A nanobody against an Armatimonadota transcriptional regulator

An aspartate flanked by two glutamates marks this site, forming an acidic stripe along one helix of a transcriptional regulator from an Armatimonadota bacterium. The binder is a nanobody of 119 residues. Every structure and every effect on binding described here comes from computation, not experiment.

The target sequence, possibly one domain of the protein, is: MKLLTIIYDSGIDETMMDLVESLGVSGWTKLSDLLGSGGRGPKLNSAIFPGTNHLLLVAVPDDQVERIRLALRRLQSEFRLKPGITLLCQDVEMLP

The starting nanobody is: QVQLVESGGGLVQPGGSLRLSCAASGSNFEIRVMGWYRQAPGEQRESVASMLNTGMTNYADSVKGRFTISRDNAKNTVALQMNSLKPEDTAVYYCHAILKIDGERLTYWGQGTQVTVSS

Computed backbone of the complex, before any changes:
């Protein structure tokens, strides 16, 4: 079992959720309107540094990780101004 | 009231083809995603193919290159062209949709159509 952490530009949220839910994941948890800074500069929800990120947590079987990774990169390429999408992967055990 | 209706299943020999169709009936909704899942006996339901309203498509690795999803937004219909069918493709195929109704995202499933690939 893998835990995927997907950090992405909040401006693509509707399409991101369409994708995630279309891939047959069992569930997700979202943190919304996060501030941050990375390779695309600051996102501070301000006039000078506009925007925010969202973060999704999704637990998936090991054999689904590559399929989801490729789908996220294809989604990213569909936008003219290639939005930021960071995908992190960790081993996890889902307890009863 | 929204319903998804699949058609086009059946029995076919290995190497053959089938075309599935699914129509979303009803009004006052926006289609976000349409696609197919399948479930073989004793197995979990798996995503086969999907199309987002942007036109982006996704396929399971096991069907890539053999199956093609297409969509007719004017008729709220999605089709799955299944070529080079294998016995491993035998399953009940379910239409799947994500609709936006009054600002809410809702998931719908069809009743399923049987696809059997055997000699």
């Amino acid at each position: 079992m893998k835990l995927l952490t997907i950090i992405y530009d909040s401006g693509i949220d509707e399409t991101m959720m369409d994708l995630v839910e279309s891939l047959g994941v069992s569930g997700w948890t979202k943190l919304s309107d996060l501030l941050g800074s990375g390779g695309r500069g600051p996102k501070l929800n301000s006039a000078i540094f506009p925007g925010t990120n969202h973060l999704l947590l999704v637990a998936v079987p090991d054999d689904q990780v590559e399929r989801i990774r490729l789908a996220l990169r294809r989604l990213q390429s569909e936008f003219r101004l290639k939005p930021g999408i960071t995908l992190l992967c960790q081993d996890v055990e889902m307890l009863p | 009231q929204v319903q998804l209706v699949e058609s086009g299943g059946g029995l076919v020999q290995p190497g053959g083809s089938l075309r599935l169709s699914c129509a979303a009936s009803g009004s006052n909704f926006e289609i976000r995603v349409m696609g197919w899942y399948r479930q073989a006996p004793g197995e979990q339901r798996e995503s086969v193919a999907s199309m987002l309203n942007t036109g982006m498509t996704n396929y399971a690795d096991s069907v890539k290159g053999r199956f093609t999803i297409s969509r007719d937004n004017a008729k709220n219909t999605v089709a799955l062209q299944m070529n080079s069918l294998k016995p491993e493709d035998t399953a009940v195929y379910y239409c799947h949709a994500i609709l936006k109704i009054d600002g809410e995202r809702l998931t719908y499933w069809g009743q399923g159509t049987q696809v059997t690939v055997s000699s």

Residues are numbered sequentially along each chain, not by an antibody scheme, and all mutations are in the binder. The stripe consists of the target's Glu14, Asp18 and Glu21. At the start, the binder's Arg32 in CDR1 and Lys100 and Arg105 in CDR3 face it, while CDR2 reaches toward the target's Leu19, Leu23 and Arg74.

True or false: relative to the starting design, N53P with K100R would favor binding? False; predicted binding is essentially unaffected. In CDR2, Pro53 rests against the target's Asp18, which Asn53 only grazes. Arg100 repeats the salt bridge from Lys100 to the target's Glu14, so either positive side chain seems to serve. The starting design stays.

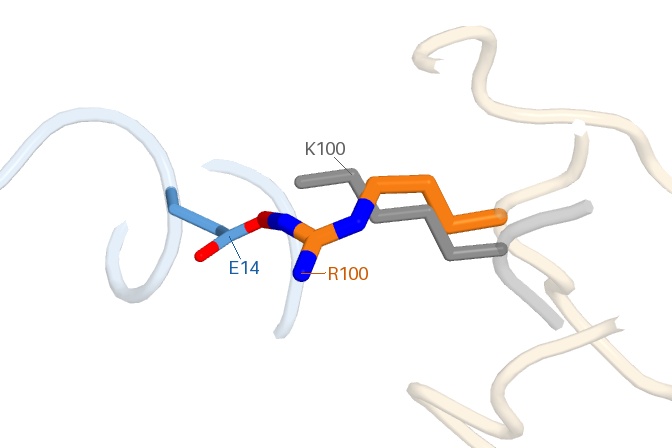
K100R beside the target's Glu14, with the old side chain in gray, the new one in orange and target residues in blue. Throughout, dashed lines are the polar contacts of just the one model drawn; the text goes by what most predictions agree on, which may be fewer bonds.

Would M56Y with H96L boost affinity? No, predicted affinity stays level. In CDR2, Met56 lies against the target's Leu19, Ala71, Arg74 and Leu75. Tyr56 covers much the same patch, reaches Glu78 and hydrogen bonds to the Ala71 backbone. In CDR3, Leu96 gives up a faint contact with the target's Glu21. Neither mutation is kept.

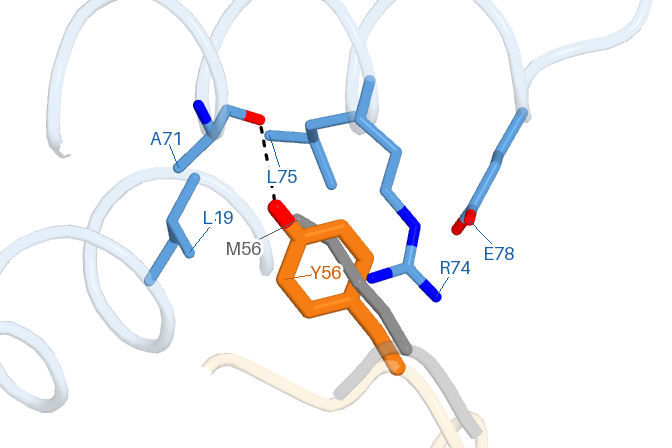
M56Y with the target's Leu19, Ala71, Arg74, Leu75 and Glu78.

Does the version with Y59R and I98N bind better? No, modelled binding is on a par. Position 59 in CDR2 only brushes the target's Arg67 either way, and Asn98 in CDR3 leans on the target's Glu21 as Ile98 does. The binder's Arg105 loses its salt bridge to Glu21, but new contacts elsewhere may compensate. The starting design remains.

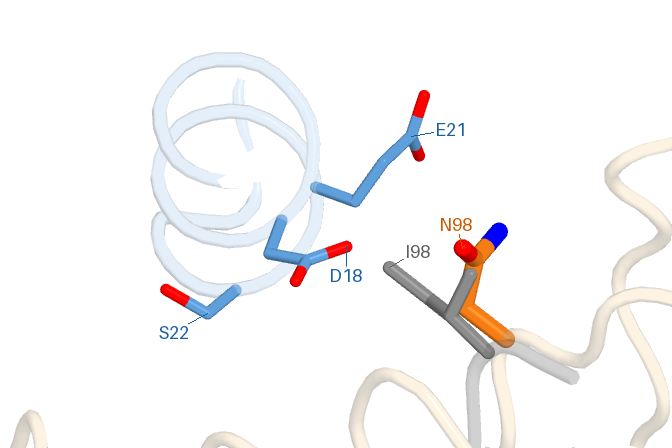
I98N near the target's Asp18, Glu21 and Ser22.

True or false: N53A with T54S would favor binding? True, by prediction. Thr54 in CDR2 hardly reaches the target's Thr15, whereas Ser54 hydrogen bonds to the target's Glu78. Ala53, like the asparagine, only skims Asp18. The new bond plausibly explains the gain, even though the binder's Glu30 now sits near the like-charged Glu14. Both mutations enter the best design so far.

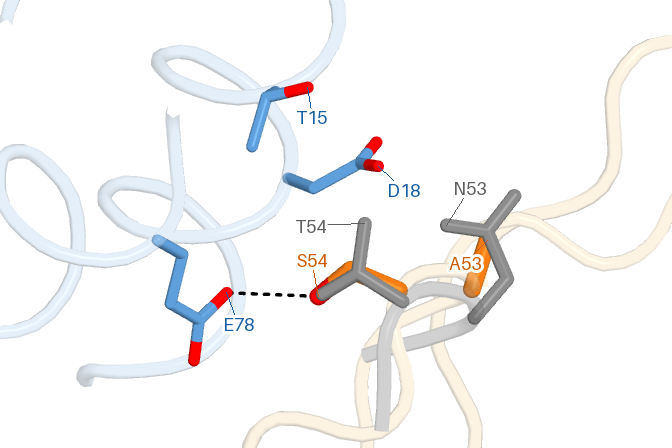
T54S and N53A with the target's Thr15, Asp18 and Glu78.

Would R32K with V33I raise affinity? No, predicted affinity falls sharply. Before the change, Arg32 forms salt bridges with the target's Glu14 and Asp18, and Val33 sits against Asp18 and Ser22. Afterward, no reliable bound arrangement emerges, so contacts cannot show which CDR1 mutation is responsible. Both are dropped.

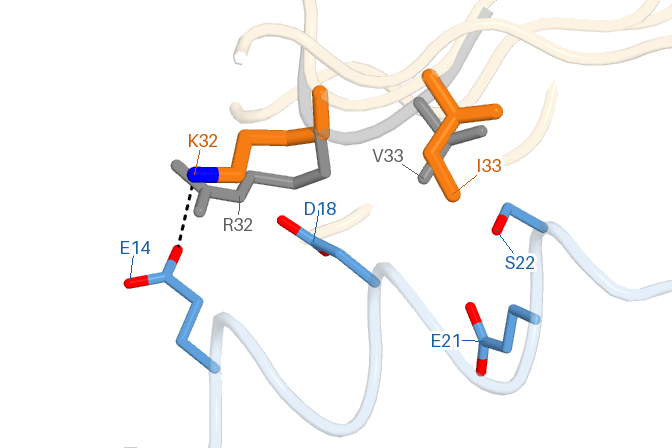
R32K and V33I with the target's Glu14, Asp18, Glu21 and Ser22.

Compared with the best design so far, do T57W and R105K improve binding? No, computed binding declines. Trp57 in CDR2 keeps the backbone hydrogen bond to the target's Arg74 and adds packing there. Lys105 still pairs with the target's Asp18 and Glu21, but lacks arginine's packing against Met17 and hydrogen bond to its backbone. Charge alone may not replace arginine's broad, bond-donating tip. The pair is discarded.

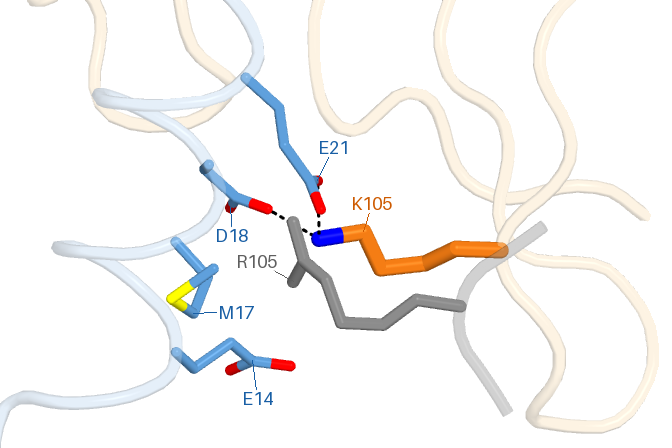
R105K with the target's Glu14, Met17, Asp18 and Glu21.

True or false: I98V with T107H would favor binding? True, in the model. Thr107 in CDR3 has no lasting contact, but His107 lies against the target's Glu21 and hydrogen bonds to it, while the smaller Val98 draws back from that glutamate. The binder's Arg105 also gains packing against Asp18. A ring able to donate a hydrogen bond probably suits this carboxylate. Both mutations are carried forward.

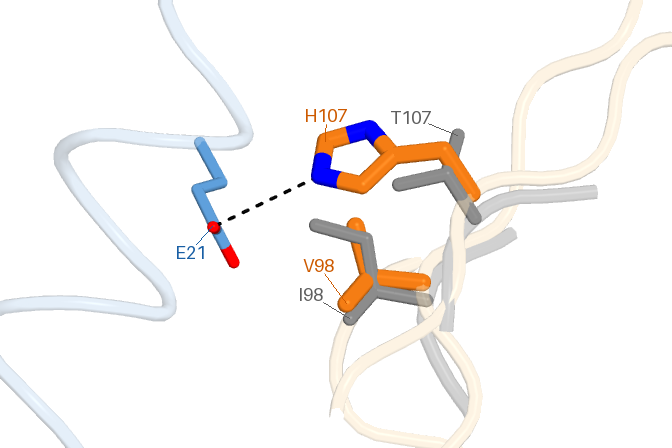
I98V and T107H around the target's Glu21.

Would T57V with V98S boost affinity? No, expected affinity goes down. Val57 retains the backbone bond to the target's Arg74, and Ser98 adds a hydrogen bond to Glu21. However, the binder's Tyr37, Ser47 and Arg105 lose hydrogen bonds to the target's backbone at Gly24, Ser22 and Met17, respectively, which may outweigh the gains. Neither mutation stays.

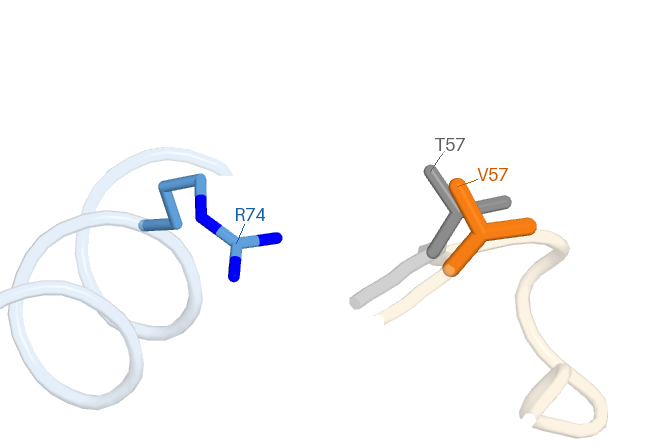
T57V beside the target's Arg74.

Does the version with R32K and S50T bind better? No, predicted binding declines. Lys32 preserves the salt bridges to the target's Glu14 and Asp18. Thr50 in CDR2 packs against the target's Ser22 and bonds to its backbone, while the binder's Ser47 loses its own bond there. These contacts do not explain the decline, though they suggest that R32K alone does not account for the earlier collapse with V33I. Both mutations are left behind.

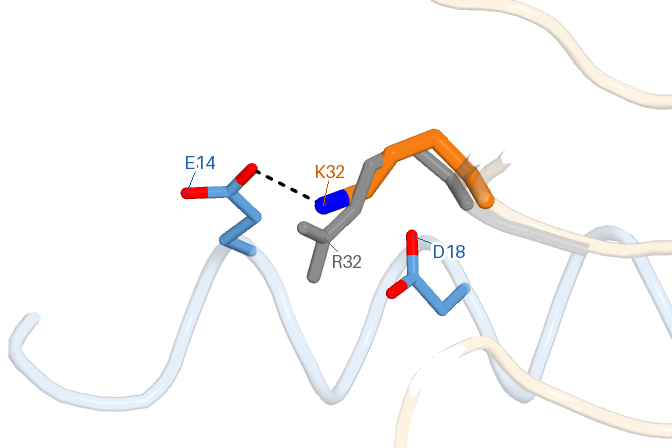
R32K with the target's Glu14 and Asp18.

True or false: L52V with N58V would favor binding? True, as computed. In CDR2, Val52 keeps contact with the target's Asp18 but releases Leu19. Val58 stays against the target's Leu23 and forfeits asparagine's hydrogen bond to Arg74. The binder's Tyr37 and Ser47 lose hydrogen bonds too, so the contacts offer no clear reason for the gain. Valine may be a better nonpolar neighbor for Leu23, or may steady the binder's strand. The best design so far takes both.

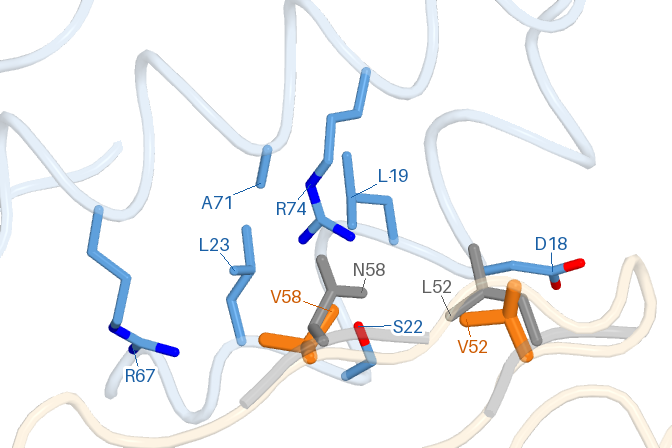
N58V and L52V with the target's Asp18, Leu19, Leu23 and Arg74.

Would S54Y with R105N raise affinity? No, modelled affinity drops steeply. Tyr54 trades the bond to the target's Glu78 for packing against Thr15 and Leu75 and a bond to the Thr15 backbone. Short, neutral Asn105 holds none of arginine's contacts with the target's Met17, Asp18 and Glu21, probably the larger loss. The pair is dropped.

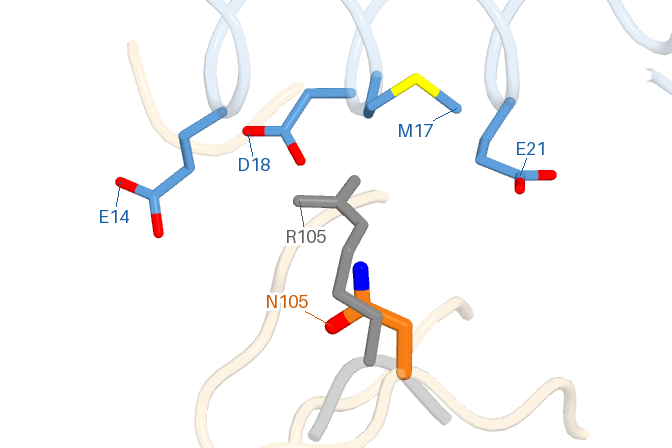
R105N with the target's Glu14, Met17, Asp18 and Glu21.

Do V52A and M56K improve binding over the best design so far? No, predicted binding weakens. Ala52 scarcely reaches the target's Asp18. Lys56 forms a salt bridge with the target's Glu78 but abandons methionine's packing against Leu19, Ala71 and Arg74, and the binder's Thr57 loses its bond to Arg74. One ion pair seems poor compensation for that much contact. Neither mutation is kept.

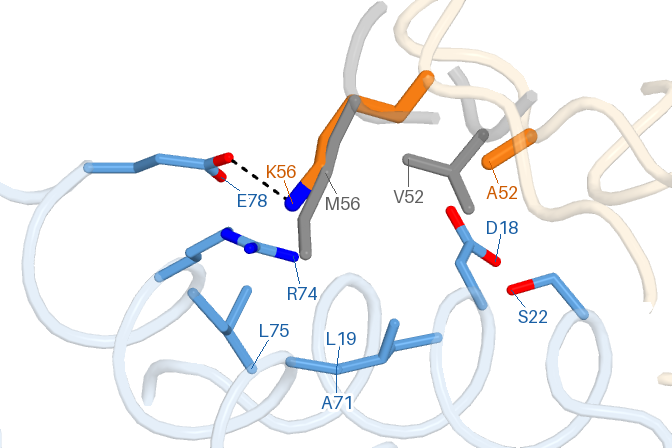
M56K and V52A with the target's Asp18, Leu19, Ala71, Arg74 and Glu78.

True or false: M56H with H107N would favor binding? False; the pair is expected to disfavor it. His56 hydrogen bonds to the target's Glu78 and still touches Arg74, but leaves the nonpolar Leu19 and Ala71. Asn107 loses histidine's hold on the target's Glu21. Either loss could matter, and both mutations are discarded.

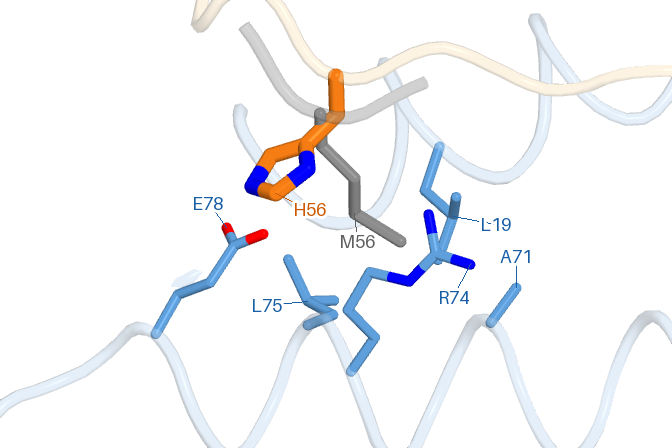
M56H with the target's Leu19, Ala71, Arg74 and Glu78.

Would T57S with R105K boost affinity? No, computed affinity goes far down. Ser57 maintains the backbone bond to the target's Arg74. Lys105 keeps only the salt bridge to Asp18, losing the target's Met17 and Glu21, which again suggests that arginine's shape matters along with its charge. The best design so far stands.

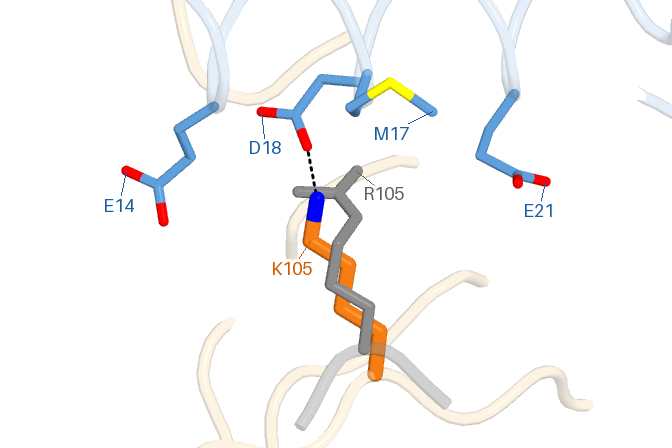
R105K with the target's Met17, Asp18 and Glu21.

Does the version with A53G and R105E bind better? No, predicted binding is much poorer, and no dependable complex emerges. Ala53 has only a marginal contact with the target's Asp18 to lose. Glu105 replaces the positive partner of Asp18 and Glu21 with a negative charge, making repulsion the likely cause, though glycine could also loosen CDR2. Both are dropped.

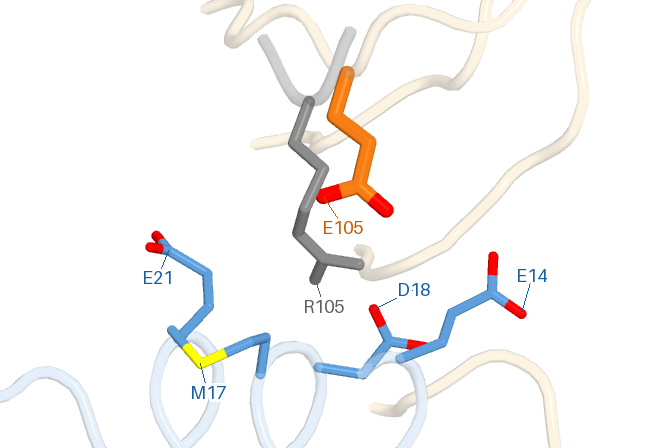
R105E with the target's Glu14, Met17, Asp18 and Glu21.

True or false: S50A with R105L would favor binding? False; the model strongly disfavors it. In the best design so far, Ser50 hydrogen bonds to the backbone of the target's Ser22, whereas Ala50 only packs there. Leu105 can form no salt bridges and merely brushes the target's Glu21. A nonpolar side chain appears ill suited to the acidic stripe. Neither mutation stays.

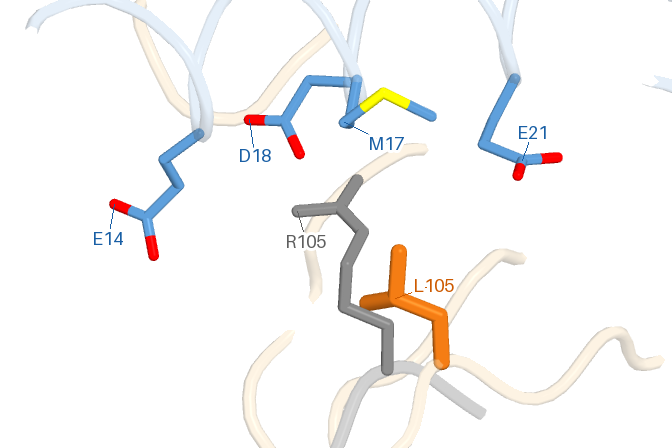
R105L with the target's Glu14, Met17, Asp18 and Glu21.

Would V33R with H107N raise affinity? No, predicted affinity falls heavily. Arg33 shifts from valine's contacts with the target's Asp18 and Ser22 to Glu21 and Ser22, without forming a salt bridge. The binder's Ser50 loses Ser22, its Tyr37 loses Gly24, and Asn107 lets go of Glu21. The bulky arginine may crowd the interface. Both mutations are discarded.

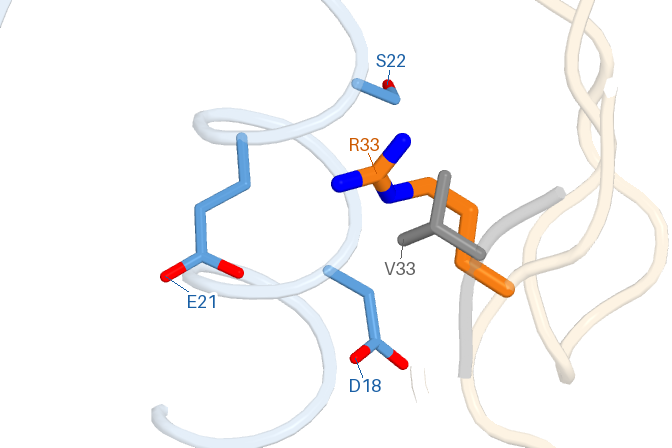
V33R with the target's Asp18, Glu21 and Ser22.

The best design overall carries L52V, N53A, T54S, N58V, I98V and T107H. It is predicted to bind far better than the start, with a confidently modelled interface.

Its sequence is: QVQLVESGGGLVQPGGSLRLSCAASGSNFEIRVMGWYRQAPGEQRESVASMVASGMTVYADSVKGRFTISRDNAKNTVALQMNSLKPEDTAVYYCHAVLKIDGERLHYWGQGTQVTVSS

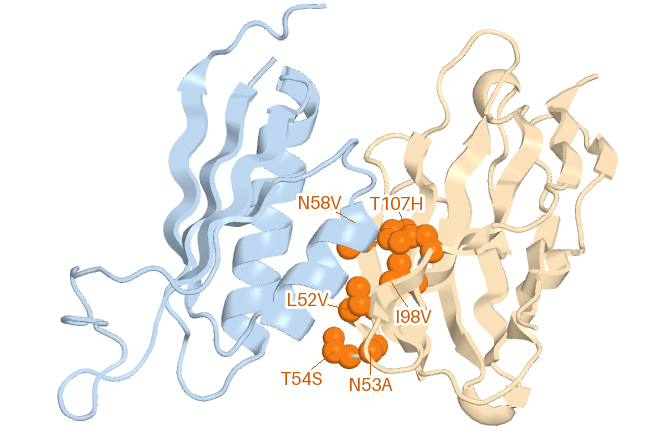
The whole final complex, with the target pale blue, the binder pale orange and side chains that differ from the start as orange spheres.

What does this target want from a binder? The predictions favor positive partners for its acidic stripe: the binder's Arg32 for Glu14 and Asp18, lysine or arginine at 100 for Glu14, and above all Arg105 for Met17, Asp18 and Glu21. Every trial replacing Arg105 fares worse, even with lysine. They also favor hydrogen bond donors, with His107 for the target's Glu21, Ser54 for Glu78 and Ser50 for the Ser22 backbone.

Elsewhere the predictions favor compact valines at binder positions 33, 52 and 58, and methionine or tyrosine at 56 to cover the target's Leu19 and Arg74. They argue against larger side chains at 33, lysine or histidine at 56, asparagine at 107, and neutral or acidic residues at 105. Because every trial pairs two mutations, these preferences for single positions remain inferences.